# Minibinder mutants against ribonuclease VapC

The target is ribonuclease VapC from Bacteroidota.

Target sequence: MIIVDTSVWIEYFKGNEHYRDVLPKYLKEKHVVAISAVFGELLQGVKNKREHEIIIGFWESLPKINEEELFIEAGKLFHEFKFYNSGVGLIDTYLLAAALKHDYALWSLDKKLNKAIDIIENKQIS

Starting binder: SERTRFGLLALKALARGRPPVQVFSARSAEEVDRADAAHRRLKALGRRIRRRSREARLRLALEELREIFGAGSPEYRAIEELAAEIARQ

Folding the sequences together gives this model.
């Protein structure tokens, strides 16, 4: 299963041919999970009723990740690894916590997520 | 490269007995399929080796990463170098 970050969804909706060609395959195969933080960010940015309806349609049709306790876990992860020092936000940490808990892949254009994973893996080598 | 970065992160996670987390930005269907297949394979390995010693996990991770990246690849060479460093810790 793949968590698709806001950055990838935005490129898909813009019609970027790379994401337009690839993302539909995984949507059709039901390999994409929806997470509230990403869809909340997408809804925050809608410009009209059509965009709203499209985003809500994806939210309603996609399998949802189990988010029970996940925001608390993200807060703990954020503090443990001092992500406030690294420019990693709580929403980014929430996505990482989801990927770690469920063993899902994370599809994102955000380089900060790679930095955060490096921090986690380096500190746990002690 | 993104492939090299994933390989190095995968080695670190597997050495600890955990499935790797993959973040990818691939743009072609072939690249996404390759990344997804590698992730599934390494995730399954992480589950199998969870209770093994650190030394055994490292060795088994190297074997799997060798098949994924190819023994002669610059990606695998970087992975081998990190494995040697981890083994010294």
């Amino acid at each position: 299963m793949i968590i698709v970050d806001t950055s990838v969804w935005i490129e898909y909706f813009k019609g970027n041919e790379h994401y337009r060609d690839v993302l539909p395959k995984y949507l059709k195969e039901k390999h994409v999970v929806a997470i509230s933080a990403v869809f909340g960010e997408l809804l925050q940015g809608v410009k009209n009723k059509r965009e709203h309806e499209i985003i809500i349609g994806f939210w309603e049709s996609l399998p949802k990740i189990n988010e029970e306790e996940l925001f608390i876990e993200a807060g703990k992860l954020f503090h443990e690894f001092k992500f406030y020092n690294s420019g990693v936000g709580l929403i980014d940490t929430y996505l990482l916590a989801a990927a770690l808990k469920h063993d899902y892949a994370l599809w994102s254009l955000d380089k900060k997520l790679n930095k955060a994973i490096d921090i986690i893996e380096n500190k746990q080598i002690s | 490269s993104e492939r090299t970065r994933f390989g190095l992160l995968a080695l670190k996670a597997l050495a600890r007995g955990r499935p790797p987390v993959q973040v990818f930005s691939a743009r072609s269907a072939e690249e996404v399929d390759r990344a997804d297949a590698a992730h599934r394979r390494l995730k399954a390995l992480g589950r199998r080796i969870r209770r093994r010693s650190r030394e055994a996990r490292l060795r088994l991770a190297l074997e799997e990463l060798r098949e994924i990246f190819g023994a002669g690849s610059p990606e695998y060479r970087a992975i081998e170098e990190l494995a040697a460093e981890i083994a010294r810790q």

None of these binders has been made or tested; all structures and outcomes are computed.

## The binder's strand and second helix

Does p.Gln22His, at a strand residue whose backbone pairs with target Leu106, improve predicted recognition?

Yes, and this mutant becomes the working design. The pairing persists, and binder His39 gains a hydrogen bond to the backbone of target Asp103, so the benefit may be indirect.

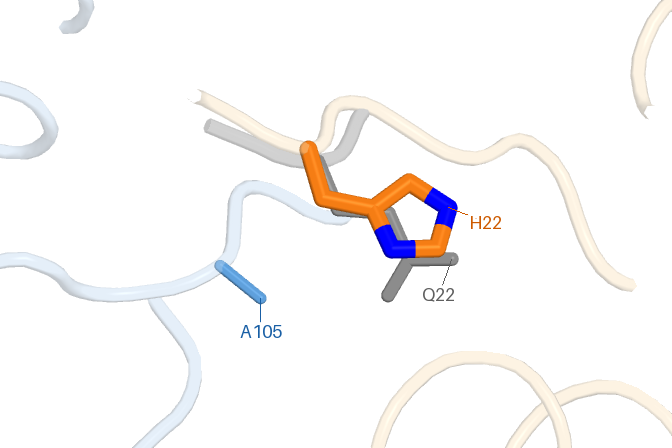
p.Gln22His beside target Ala105, with the old side chain gray, the new one orange and target residues blue. The close-ups each come from a single predicted structure, whose polar contacts are dashed; the text follows the consensus of the predictions, so the two can differ.

Binder Ala29 rests against target Val22 and hydrogen-bonds through its backbone to target Tyr26. Would p.Ala29Phe bind better or worse than the working design?

Worse, by prediction. No reliable binding arrangement emerges, so crowding by the ring is only a guess.

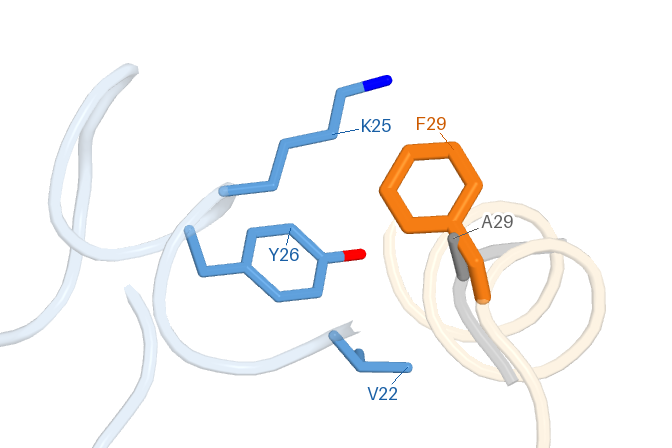
p.Ala29Phe with target Val22, Lys25 and Tyr26.

Binder Phe24 touches target Ile2, Ala105, Leu106 and Trp107, while binder Val32 touches target Val22, Tyr26 and Trp107. Would p.Phe24Trp with p.Val32Tyr make a stronger or weaker candidate?

Far weaker, the prediction suggests, and the mutant cannot be placed with confidence. Two enlarged side chains may overfill the shared hydrophobic patch.

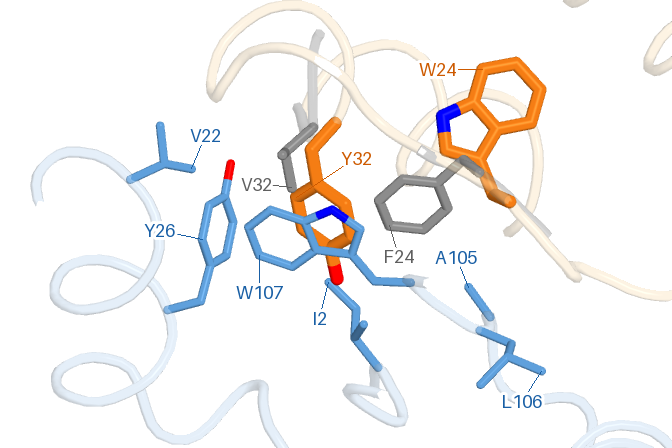
p.Phe24Trp and p.Val32Tyr laid onto the earlier pose, with target Ile2, Val22, Tyr26 and Trp107.

Can p.Ala29Trp, again replacing the alanine beside target Val22 and Tyr26, out-bind the working design?

No, it is predicted to fall short. The indole reaches target Tyr12, Tyr26, Leu27 and Trp107, but binder Phe24 loses contact with target Ile2 and Leu106. A large ring here seems to disturb neighboring packing.

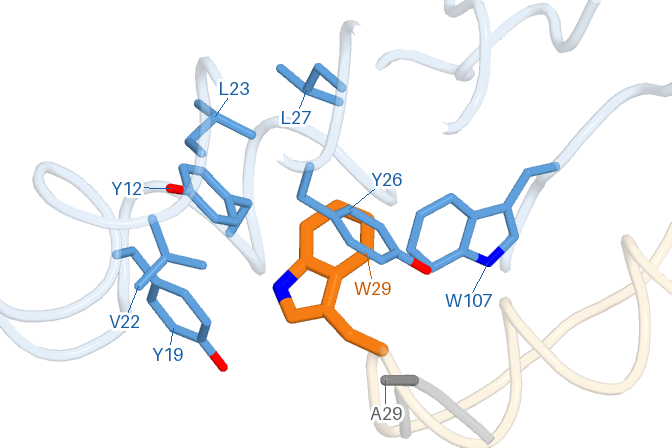
p.Ala29Trp among target Tyr12, Tyr26, Leu27 and Trp107.

Binder Asp36 only grazes target Ile2, and binder Ala29 still meets target Val22 and Tyr26. Does p.Ala29Glu with p.Asp36Leu bind less or more avidly?

Far more avidly in the model, and both mutations join the working design. Glu29 keeps alanine's contacts and adds target Lys25, while Leu36 settles against target Ile2 and Tyr26. An acid near lysine and a leucine on a hydrophobic surface are both plausible gains, but neither is tried alone.

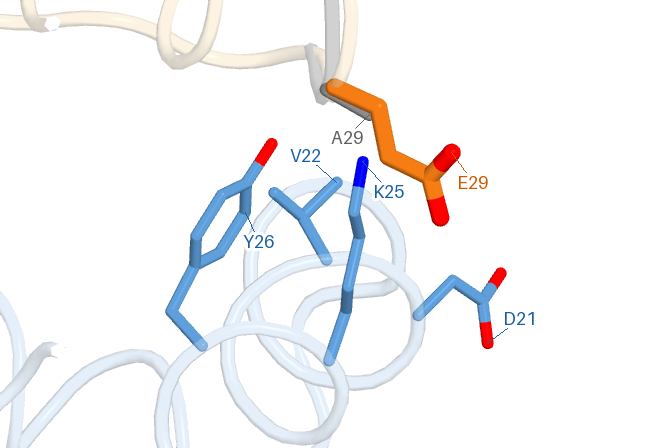
p.Ala29Glu with target Asp21, Val22, Lys25 and Tyr26.

## The faces of the binder's helices

What affinity change is expected from p.Ala13Lys, where the first helix just brushes target Glu121?

A predicted decrease. The lysine forms a salt bridge with target Glu121 and touches target Ile125, but binder Arg5, Leu9 and Lys12 each lose some packing. The new ion pair may not repay those losses.

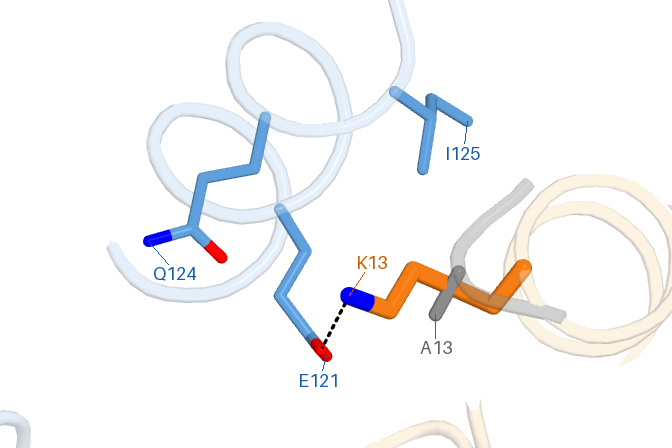
p.Ala13Lys with target Glu121, Gln124 and Ile125.

Binder Val32 now lies against target Tyr26 and Trp107. Does p.Val32Leu improve recognition?

No, predicted recognition worsens. Leucine keeps both partners and adds target Val22, while binder Leu9 loses its contact with target Asp118. The site may suit the more compact valine.

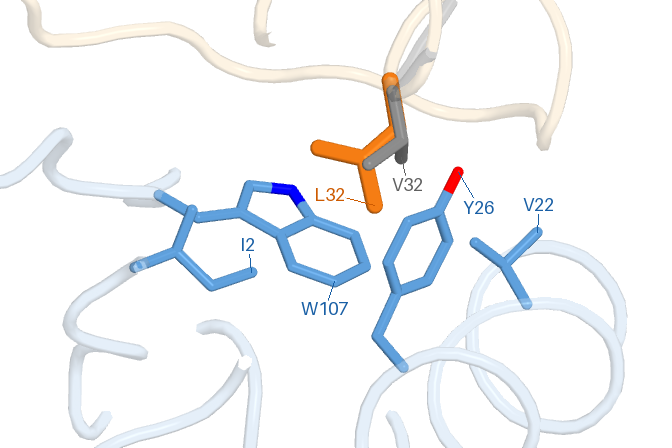
p.Val32Leu with target Ile2, Val22, Tyr26 and Trp107.

Would p.Val32Tyr alone, at the same spot on target Tyr26 and Trp107, bind better or worse?

Far worse, as modelled. The ring also reaches target Ile2, but binder Glu29 loses its backbone hydrogen bond to target Tyr26. The penalty seems to grow with size, which may partly explain the earlier double mutant containing this tyrosine.

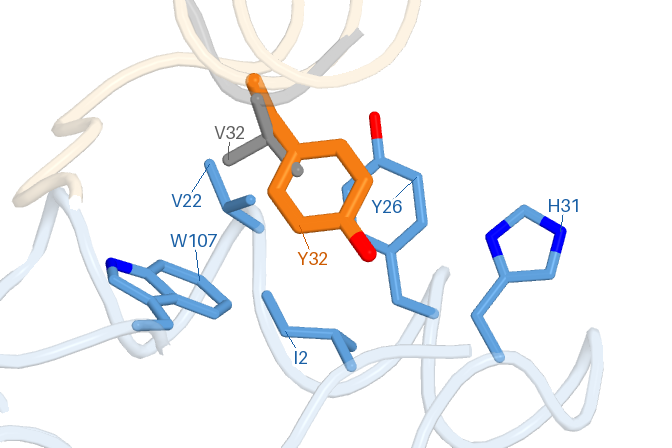
p.Val32Tyr with target Ile2, Tyr26, His31 and Trp107.

Binder Leu9 lies across target Ile117, Asp118 and Glu121. Would p.Leu9Asn be a stronger or weaker candidate?

Stronger, by prediction, and it is carried forward. Asparagine stays against target Ile117 and Glu121 and hydrogen-bonds to target Asp118. An amide probably suits this acidic surface better than a hydrocarbon does.

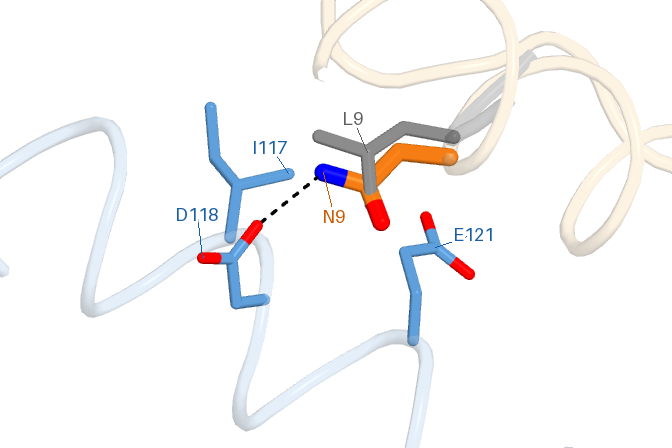
p.Leu9Asn with target Ile117, Asp118 and Glu121.

Binder Arg40 hardly reaches target His31, whereas binder Arg47 forms a salt bridge with target Asp103. Can p.Arg40Leu with p.Arg47Gln out-bind the working design?

No, the prediction is a tie, and neither is kept. Leu40 has no lasting partner, and Gln47 only skims target Asp103. The bridge may be worth little, as is common for ion pairs exposed to water.

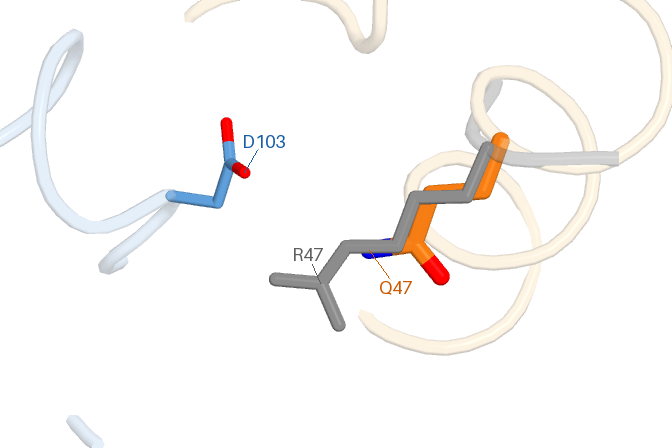
p.Arg47Gln beside target Asp103.

## The binder's strand and its surroundings

Binder Arg27 hydrogen-bonds to target His18, and binder Leu36 covers target Ile2 and Tyr26. Does p.Arg27Ser with p.Leu36Phe bind less or more avidly?

Less avidly, in the model. Ser27 bonds to target His18 through its backbone instead and touches target Tyr19, while Phe36 adds target His31. Binder Glu29 loses its backbone bond to target Tyr26, a possible cost that cannot be assigned to either mutation.

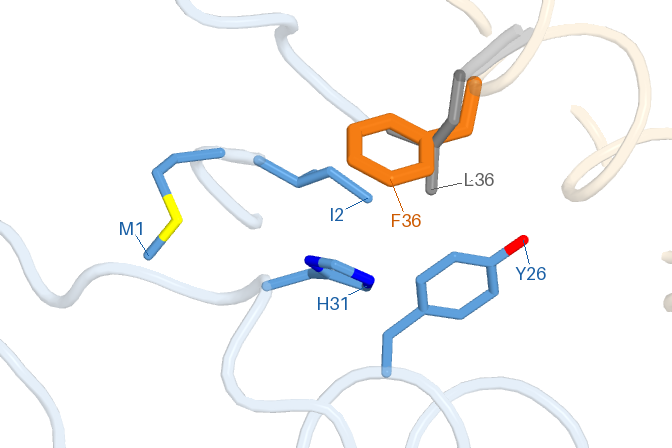
p.Leu36Phe with target Met1, Ile2, Tyr26 and His31.

What affinity change is expected from p.Val23Glu, whose valine contacts target Leu106, Leu113 and Ile117?

None to speak of is predicted, so valine stays. Glutamate leaves target Ile117 but hydrogen-bonds to target Ser108 and the backbone of target Lys112 and Leu113. These bonds may just offset the cost of taking a charge out of water.

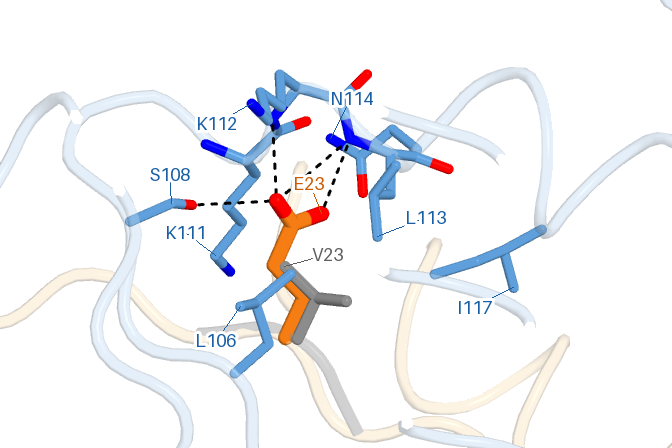
p.Val23Glu with target Leu106, Ser108, Lys112, Leu113 and Ile117.

Binder Pro19 leans on target Asp103, and binder Phe24 spans target Ile2, Ala105, Leu106 and Trp107. Does p.Pro19Asp with p.Phe24Tyr improve recognition?

No, computed recognition worsens greatly. Asp19 brings a negative charge close to target Asp103, while Tyr24 keeps its backbone pairing but loses target Ile2 and Ala105. Repulsion, poorer packing or both could be responsible.

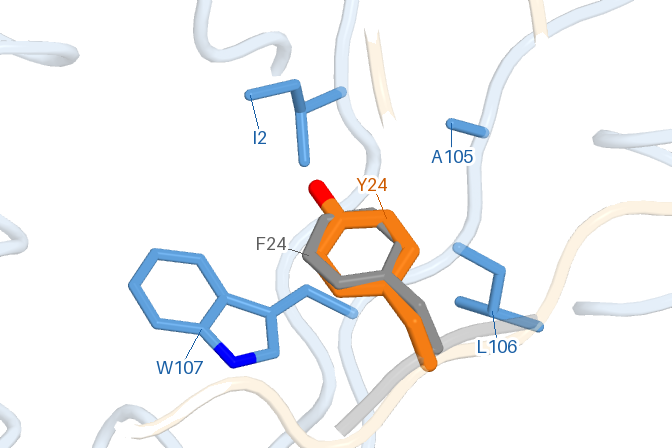
p.Phe24Tyr with target Ile2, Ala105, Leu106 and Trp107.

Binder Phe24 also pairs its backbone with target Leu106 and Ser108, and binder Asp33 bonds to target Lys25 and Tyr26. Would p.Phe24Pro with p.Asp33Asn bind better or worse?

Far worse, by prediction, with no trustworthy pose. Proline lacks the backbone NH used in strand pairing, and asparagine cannot form a salt bridge, so either could contribute.

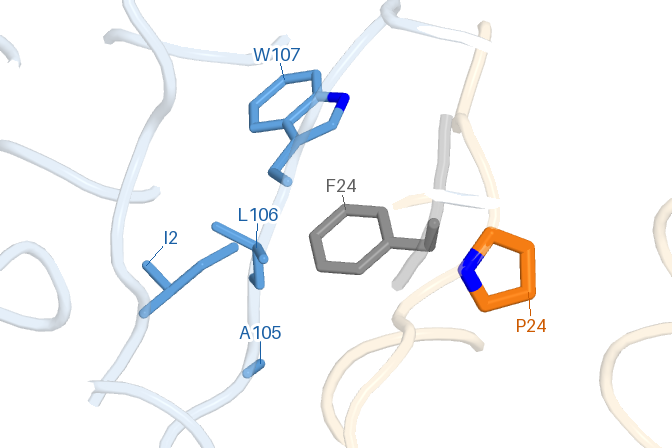
p.Phe24Pro with target Ile2, Ala105, Leu106 and Trp107.

With binder Val23 on target Leu106, Leu113 and Ile117, and binder Arg27 bonded to target His18, would p.Val23Gln plus p.Arg27Tyr be a stronger or weaker candidate?

Weaker, the model suggests. Gln23 hydrogen-bonds to target Asn114 but leaves target Leu113. Tyr27 touches target His18, Tyr19 and Leu109 without arginine's hydrogen bond. Either loss might outweigh the new contacts.

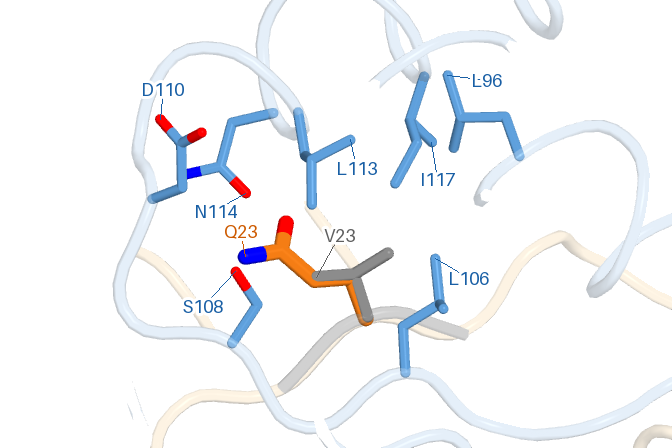
p.Val23Gln with target Leu106, Ser108, Leu113, Asn114 and Ile117.

Can p.Ala26Glu, at a loop residue whose backbone bonds to target Trp107, out-bind the working design?

No, its predicted binding falls short. That bond survives, but neighboring binder Arg27 loses its hydrogen bond to target His18, perhaps because the acid unsettles the loop.

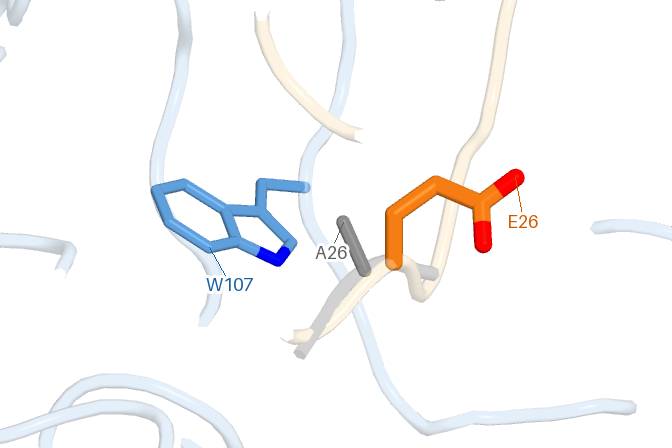
p.Ala26Glu beside target Trp107.

## The binder's first helix

Binder Asn9 touches target Ile117 and Glu121 and bonds to target Asp118. Does p.Asn9Ser bind less or more avidly?

Less avidly, as computed. Serine loses the hydrogen bond and scarcely reaches the other two residues, suggesting that this position needs length as well as polarity.

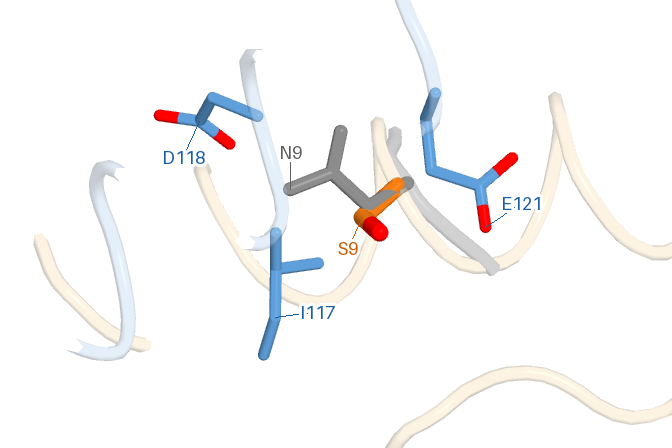
p.Asn9Ser with target Ile117, Asp118 and Glu121.

## The whole interface

The best-ranked design carries p.Leu9Asn, p.Gln22His, p.Ala29Glu and p.Asp36Leu. It is predicted to bind far better than the starting binder, and its interface is modelled with confidence.

Final binder: SERTRFGLNALKALARGRPPVHVFSARSEEEVDRALAAHRRLKALGRRIRRRSREARLRLALEELREIFGAGSPEYRAIEELAAEIARQ

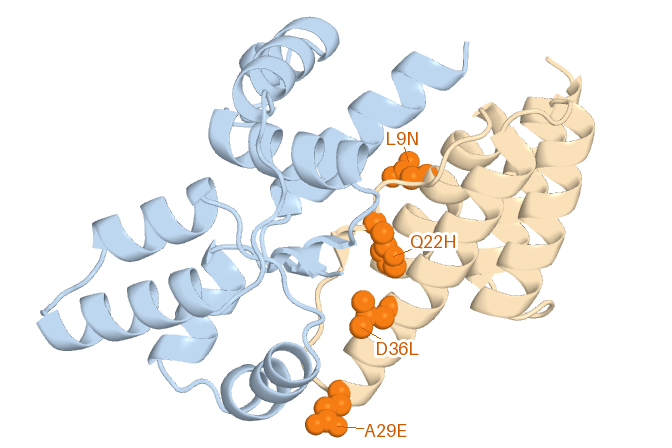
The final complex, with the target pale blue, the binder pale orange and the side chains that differ from the start as orange spheres.

The predictions favor a binder strand whose backbone pairs with target Leu106 and Ser108, with histidine at position 22 and phenylalanine at 24. Position 23 accepts valine or glutamate. On the second helix they favor compact Val32 against target Tyr26 and Trp107, along with the combination of Leu36 on target Ile2 and Glu29 near target Lys25. In the final model, binder Glu29 and Asp33 both form salt bridges with that lysine. On the first helix, position 9 does best with an amide that reaches target Asp118.

They disfavor large rings at binder position 29, bulkier replacements for Val32, lysine at 13 and glutamate at 26. Replacing binder Phe24 or Arg27, or placing an acid beside target Asp103, also looks risky, though that evidence comes only from double mutants.